Nanobody substitutions against small ribosomal subunit protein bS6m

An arginine projects from a helix on the target, small ribosomal subunit protein bS6m from Malacalcyonacea, beside a hydrophobic patch that runs across to a neighbouring strand. The binder was a 122-residue nanobody, numbered sequentially here rather than by an antibody scheme. Every structure and binding outcome below was computed, and nothing was measured.

Target sequence: MPRYELSLITRTLNNEGLADVLRRVATLVMEKGGVVRKMENLGQQELPYRMRAHNEWHTYGRYFLFDMDIGPTQLPSFEKELKLDTDLIRPRLVKERPKKKVDEVLHCWTSYKKDSS

Starting nanobody: QVQLVESGGGLVQAGGSLRLSCAASGSISDFFFMGWYRQAPGKQRELVAVIFLQEVIIYADSVEGRSTISSDNAKNTVYLQLSSLKPEDTAVYYCNAYRDISSASDGEYDYWGQGTQVTVSS

Backbone model:
């Protein structure tokens, strides 16, 4: 089963809301037959630019990183359900590659930054 | 089927401390997350503390700084230490656990205990 890094940016939520989001995302992975191997709270940060999600503009978000396995046939439905979640600003999946540079992983969240150079 | 049994509740004076325990009938290393919720009379059940994959801990804003969640895999038990207790902490405290669906032979993955009463007097 292929491995993925899932980076999540949640909208500003109280701690109860953050717990609910993490619970929903992990449950969704498991319902799709996947496995969550690791989860990291990377903290609240100012976004590199104002982002619009679910009819609201956001300037701050909380970043989480999931290390997970999921079948490739489940990816379209998994990503679709993540995009419907109103507490997520930007879910992003990156297929695990052999040994990535730290800079490349960190730049996955700023979708425009690397391409413009 | 997993059984969760809470203990350690009781009557305590404001400013006091309690340690709640949640003993599981199976291995807690199989749970995706475990934690504590509470419900006061006439209110909705609310988060107190949860630990995901033994790595990410989230506390409700109302108890942050005066609560600690921990686990002991050898005893299959999750603990909640509450300190600086206030009358508004009075509630029934419930243990909650989510088991990995692939480990659940009966399709059950969301488990709740019966609750333990905590009463904080002024």
């Amino acid at each position: 089963m292929p491995r993925y890094e899932l980076s999540l940016i949640t909208r500003t939520l109280n701690n109860e809301g953050l717990a609910d989001v993490l619970r929903r995302v992990a449950t969704l992975v498991m319902e799709k037959g996947g496995v969550v191997r690791k989860m990291e709270n990377l903290g609240q940060q100012e976004l590199p630019y104002r982002m619009r999600a679910h009819n609201e503009w956001h300037t701050y978000g909380r970043y989480f990183l999931f290390d997970m396995d999921i079948g490739p046939t489940q990816l379209p439905s998994f990503e679709k359900e993540l995009k419907l979640d109103t507490d997520l600003i930007r879910p992003r999946l990156v297929k695990e590659r052999p040994k990535k540079k730290v800079d490349e992983v960190l730049h996955c969240w700023t979708s425009y930054k690397k391409d413009s150079s | 089927q997993v059984q969760l049994v809470e203990s350690g509740g009781g009557l305590v004076q404001a400013g006091g401390s309690l340690r709640l325990s949640c003993a599981a009938s199976g291995s807690i290393s199989d749970f995706f997350f475990m934690g504590w919720y509470r419900q006061a009379p006439g209110k909705q059940r609310e988060l107190v503390a949860v630990i995901f994959l033994q790595e990410v801990i989230i506390y409700a804003d109302s108890v942050e700084g005066r609560s600690t969640i921990s686990s002991d895999n050898a005893k299959n038990t999750v603990y909640l230490q509450l300190s600086s207790l206030k009358p508004e902490d009075t509630a029934v405290y419930y243990c909650n656990a989510y088991r990995d669906i692939s480990s659940a032979s009966d399709g059950e993955y969301d488990y709740w205990g019966q609750g333990t009463q905590v009463t904080v007097s002024s």

Initially, binder Y37, N96 and D110 made polar contacts with that arginine, target R23. CDR1 lay against the target's helix, while CDR2 reached from target N15 to the strand carrying M39. Each variant was built on and compared with the reference, the best design up to that point.

1. F33Y in CDR1 was paired with F52I in CDR2. Binder F33 had rested against target R23, and F52 against target A19, L22 and M39. The variant was far inferior by the score, and the starting design remained the reference. No reliable binding arrangement emerged, so the contacts could not show whether the added hydroxyl, the lost ring or both were responsible.

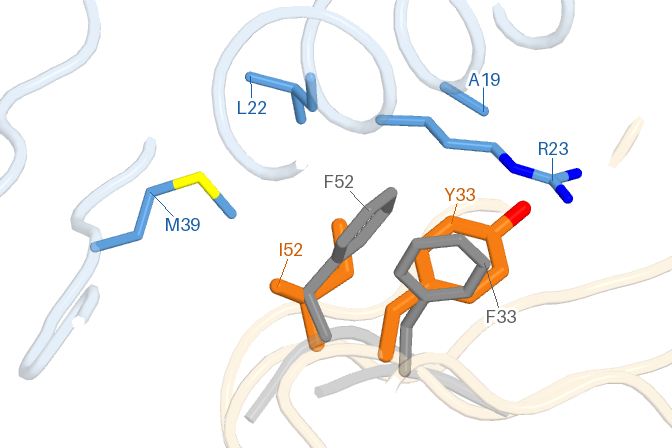
F33Y and F52I near target A19, L22, R23 and M39, with old side chains gray, new ones orange and target residues blue. Dashes in these pictures mark polar contacts in a single prediction; only those that persist from model to model count as bonds in the text.

2. F52I came with D100N and S102A in CDR3. Binder F52 had covered target A19, L22 and M39, D100 had grazed target M30, and S102 had no consistent partner. This combination was predicted to bind more tightly and became the reference. I52 kept only target M39, but N100 hydrogen-bonded to the backbone of target V36 and A102 met target G33. Unlike aspartate, asparagine can donate a side-chain hydrogen bond, which may have helped. Since F52I was tolerated here, F33Y became the likelier problem in variant 1.

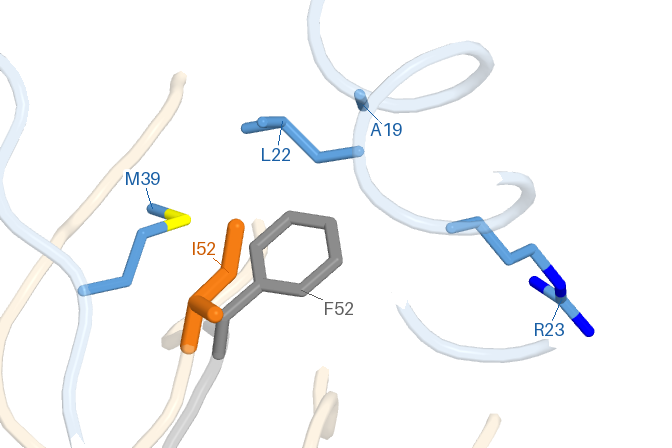
F52I beside target A19, L22, R23 and M39.

3. I52T, Y98W and N100V were made together. Binder I52 had touched target M39, CDR3's Y98 had met target T27 and M30 with a hydrogen bond to T27, and N100 had bonded to target V36. The substitutions were predicted to impair binding severely and were dropped. The model could not place this nanobody confidently. Added polarity at 52, extra bulk at 98 and the lost amide at 100 were all possible causes.

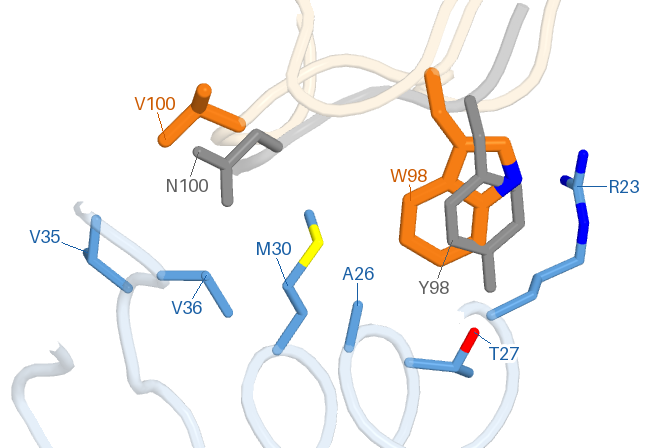
Y98W and N100V with target R23, A26, T27, M30, V35 and V36.

4. Y98A and R99K altered adjacent CDR3 residues. Binder Y98 had engaged target T27 and M30, whereas R99 had only brushed M30. Predicted binding was about the same, so the reference stood. A98 just reached target R23, and K99 stayed marginal. Binder F32 gained target M30 while losing V36, and I52 gained target L22. The tyrosine seemed dispensable, perhaps because its neighbours compensated.

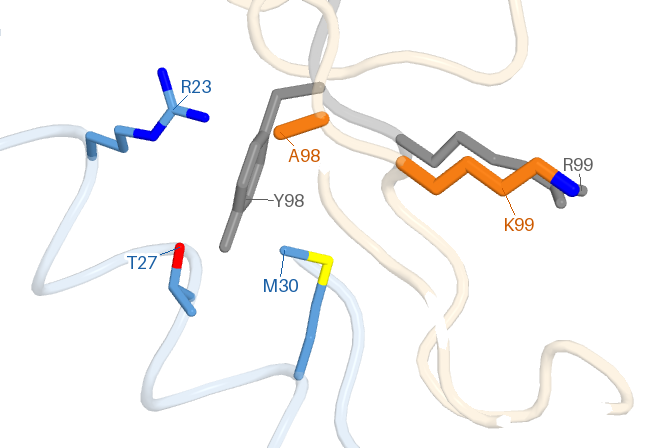
Y98A and R99K near target R23, T27 and M30.

5. V56Y in CDR2 accompanied Y98I. Binder V56 had contacted target M39, and Y98 target T27 and M30. The pair was superior by the score and was carried forward. Y56 lay against target M39 and N41 and hydrogen-bonded to the M39 backbone, while I98 met target R23 and M30. A larger ring plausibly covered more of the strand, and isoleucine may have suited the arginine's aliphatic stem, but their contributions were not separated.

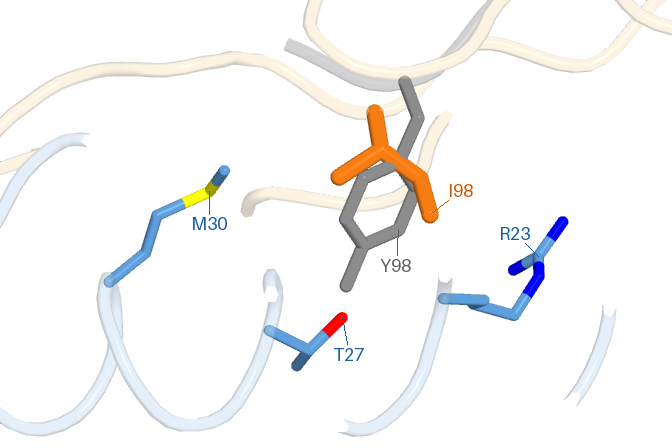
Y98I beside target R23, T27 and M30.

6. I52F and L53D both fell in CDR2, where I52 had touched target L22 and M39, and L53 target K38 and M39. The score hardly moved, and neither was kept. F52 added target A19, while D53 traded leucine's packing for a hydrogen bond to the target M39 backbone, without forming a salt bridge to K38. Position 52 apparently accepted either hydrophobic residue.

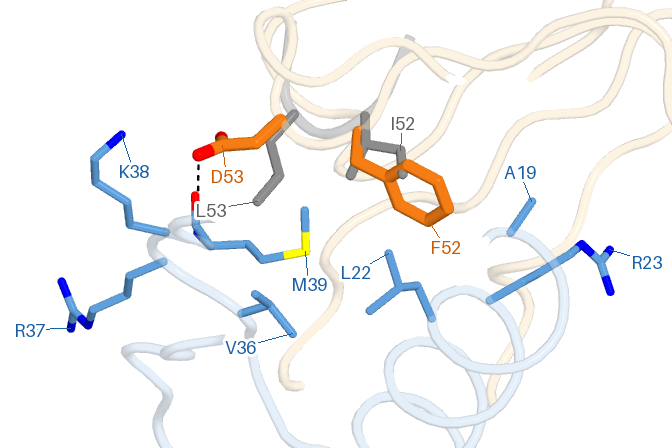
I52F and L53D with target A19, L22, R23 and V36 through M39.

7. F32M in CDR1 was combined with Y109Q in CDR3. Binder F32 had lain against target A26, M30, V36 and F66, and Y109 against target M30 and E31. No clear change in binding was predicted, leaving the reference in place. M32 retained all those partners except F66, while Q109 only skimmed the helix. Neither aromatic ring appeared essential.

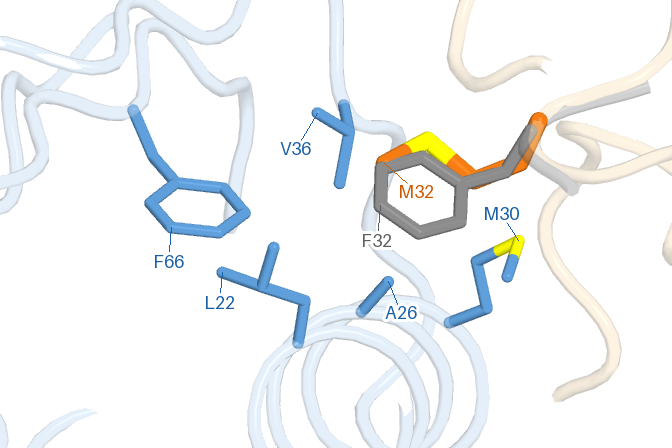
F32M near target L22, A26, M30, V36 and F66.

8. I58Q in CDR2 was tried with A102H. Binder I58 had sat against target N15, L18 and A19, and A102 had lightly touched target G33 through V35. The variant was predicted to bind much more weakly and was discarded. Q58 made only faint contact with isoleucine's partners, although H102 packed against target V35. A polar amide probably suited the L18 and A19 surface poorly, but the histidine could also have contributed.

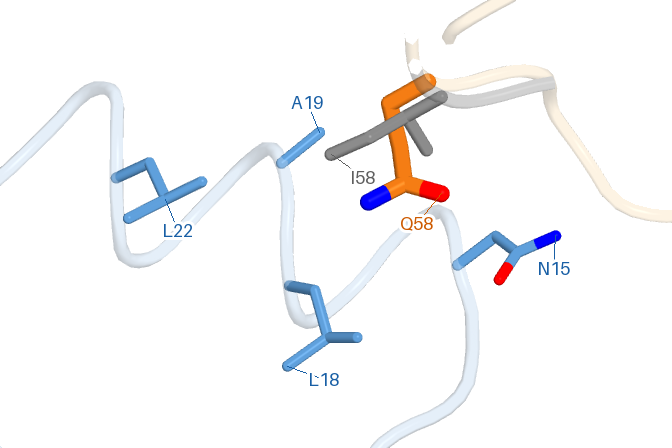
I58Q beside target N15, L18, A19 and L22.

9. N100D and A102S restored two starting residues. Binder N100 had contacted target M30 and V36 and bonded to the V36 backbone, while A102 had skirted target G33 through V35. This reversion was inferior by the score and was not adopted. D100 lost the hydrogen bond, and S102 had no lasting contact. Together with variant 2, this suggested that the N100 and A102 pair was useful, most plausibly through the amide.

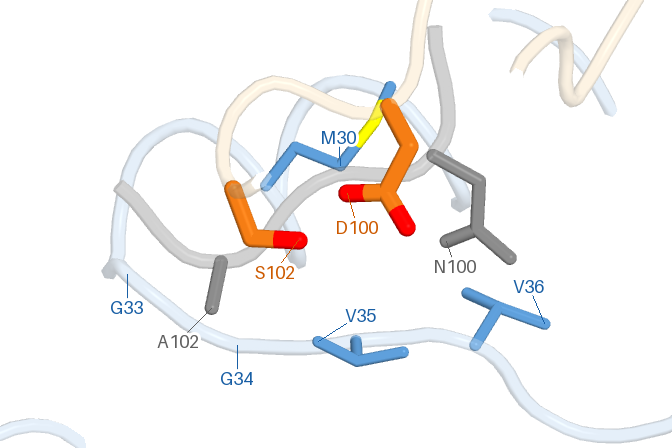
N100D and A102S with target M30 and G33 through V36.

10. I58L was paired with Y109E. Binder I58 had touched target N15, L18 and A19, and Y109 target M30 and E31. Binding was predicted to be essentially unchanged, and the reference stayed. L58 preserved the same partners, whereas E109 made no persistent contact. Hydrophobic character seemed to matter more than branching at 58, and the ring at 109 again looked optional.

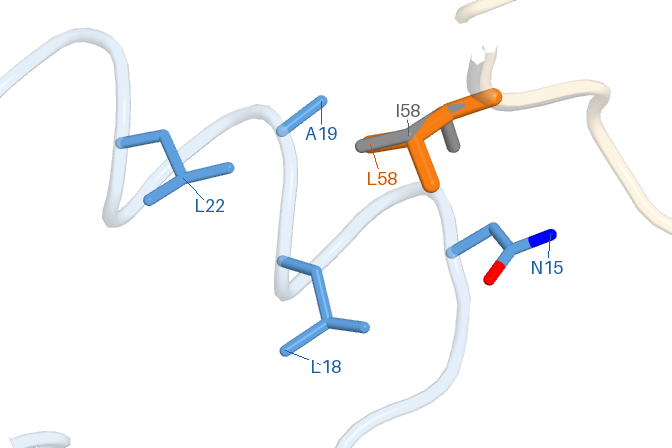
I58L beside target N15, L18, A19 and L22.

11. Y56F came with A102R. Binder Y56 had packed against target M39 and N41 and bonded to the M39 backbone, while A102 lay loosely by target G33 through V35. The variant was level with the reference by the score and did not replace it. F56 lost the hydrogen bond but contacted target L22, M39, N41 and F64, and R102 reached target M1. The ring at 56 therefore seemed more important than its hydroxyl.

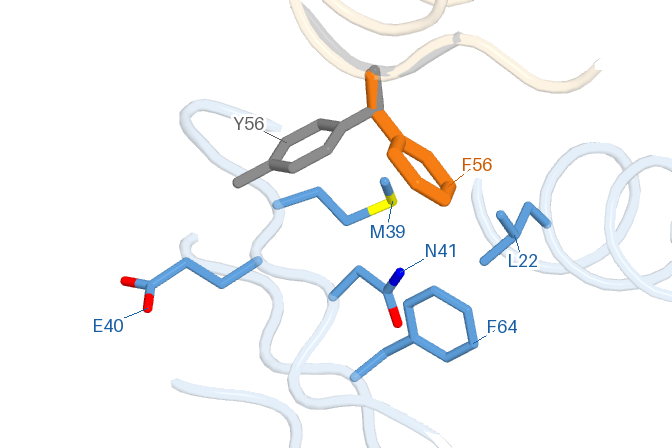
Y56F with target L22, M39, E40, N41 and F64.

12. L53V and I101V shortened side chains in CDR2 and CDR3. Binder L53 had rested on target K38 and M39, and I101 had grazed target M30, G34 and V35. Predicted binding held steady, and both were set aside. Each valine made only glancing contacts, while binder F32 picked up target M39. As in variant 6, leucine's packing at 53 appeared replaceable.

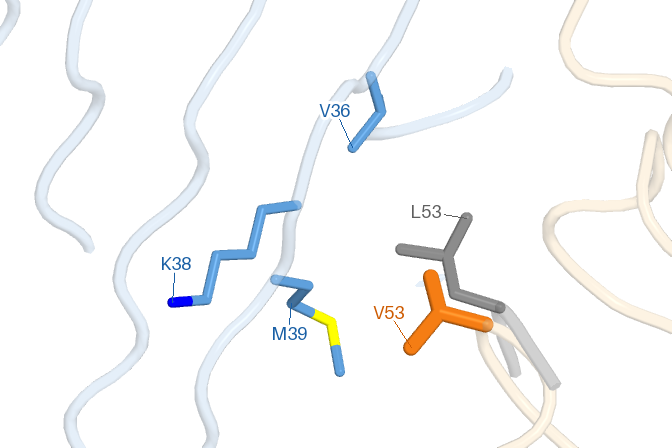
L53V near target V36, K38 and M39.

13. F32V was combined with I101A. Binder F32 had covered target A26, M30, V36 and F66, while I101 had brushed target M30, G34 and V35. These substitutions were predicted to improve binding, giving a new reference. V32 kept only target V36, but A101 settled against target M30. Binder F33 gained target L22 and A26, and N100 gained target V35. Smaller side chains may have let the loops sit closer, though neither substitution was tested alone.

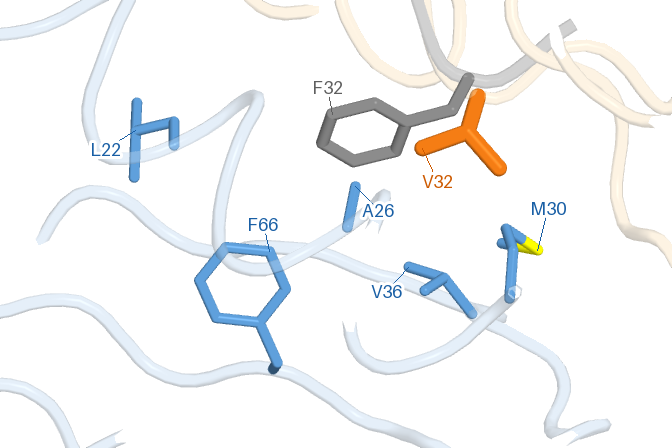
F32V with target L22, A26, M30, V36 and F66.

14. I52D and I58H changed two CDR2 isoleucines. The first had contacted target L22 and M39, the second target N15, L18 and A19. The result was far inferior by the score and was rejected. No dependable model of the complex was obtained. Burying charged or polar groups against hydrophobic surface was the likely cost, consistent with variants 3 and 8.

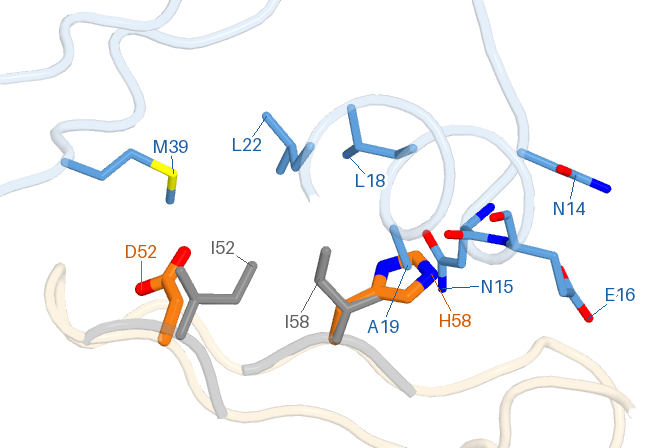
I52D and I58H, laid onto the earlier design's pose, near target N14, N15, E16, L18, A19, L22 and M39.

15. Y56A accompanied N100D. Binder Y56 now lay against target M39, N41 and F64 and bonded to N41, while N100 touched target V35 and V36 and bonded to the V36 backbone. Much weaker binding was predicted, so the reference was retained. A56 made no regular contact, and D100 kept only target V35. The drop exceeded that in variant 9, suggesting that losing the ring added to the cost of losing the amide.

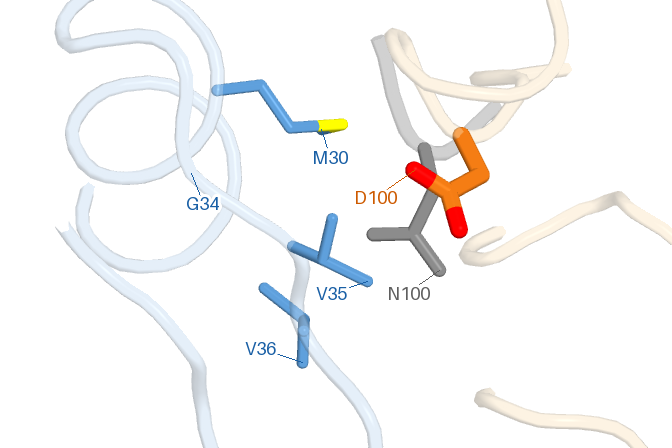
N100D with target M30, G34, V35 and V36.

16. N100F and A101R enlarged neighbouring CDR3 residues. Binder N100 had engaged target V35 and V36, including the backbone hydrogen bond, and A101 had touched target M30. The pair was predicted to impair binding and was not kept. Both new side chains met target V35, and F100 bonded to target V36 through its own backbone. That bond perhaps could not replace the amide's, or the arginine fitted poorly where alanine had met M30.

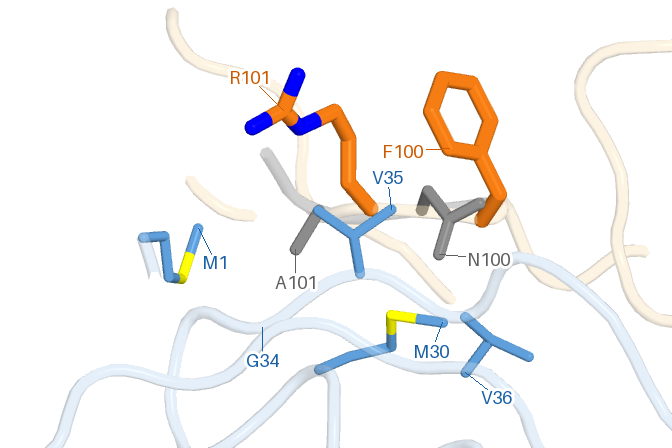
N100F and A101R near target M1, M30, G34, V35 and V36.

17. R99A, N100D and A102R were introduced together in CDR3. Binder R99 had grazed target M30, N100 had held target V35 and V36, and A102 had skimmed target G34 and V35. The variant was predicted to bind more weakly, and the reference was unchanged. All three new residues made only light contact, and the bond to target V36 disappeared. Since A102R was tolerated in variant 11, N100D was the leading suspect, although R99A was never isolated.

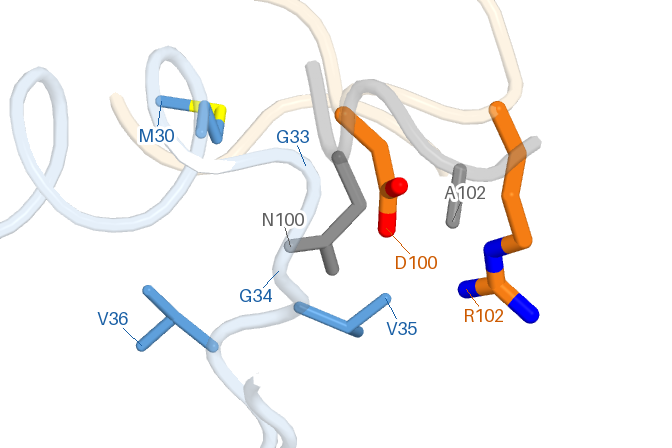
N100D and A102R with target M30 and G33 through V36.

The best design was variant 13, carrying F32V, F52I, V56Y, Y98I, D100N, I101A and S102A. It was far superior to the starting nanobody by the score, with a confidently predicted interface.

Final nanobody: QVQLVESGGGLVQAGGSLRLSCAASGSISDFVFMGWYRQAPGKQRELVAVIILQEYIIYADSVEGRSTISSDNAKNTVYLQLSSLKPEDTAVYYCNAIRNAASASDGEYDYWGQGTQVTVSS

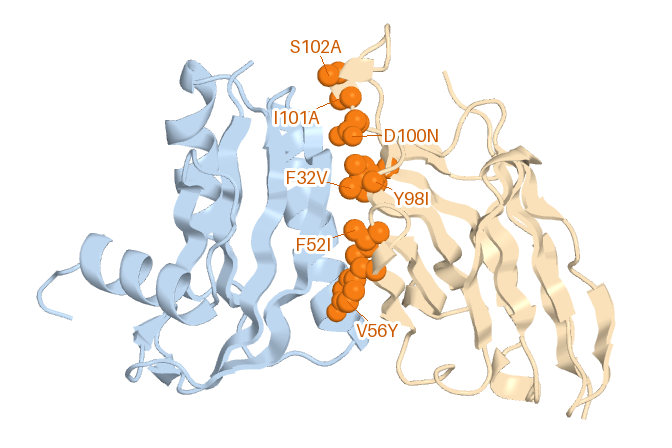
The final complex, with the target pale blue, the binder pale orange and side chains differing from the start as orange spheres.

Overall, the predictions favored hydrophobic cover from CDR2: isoleucine or phenylalanine at binder 52 against target L22 and M39, isoleucine or leucine at 58 against target L18 and A19, and an aromatic ring at 56 over target M39, N41 and F64. They also favored asparagine at binder 100, bonding to the target V36 backbone, and the smaller pair V32 and A101 near target V36 and M30.

In the final model, target R23 was held by binder F33, I98, N96 and a salt bridge from D110, and target N15 by binder Y59, D61 and E64. Those polar partners were never varied, so their importance remained untested. Binder positions 53 and 109 looked permissive. The predictions argued against polar residues at 52 or 58, alanine at 56, replacing N100, and possibly tyrosine at 33 or tryptophan at 98, although each was judged only alongside other substitutions.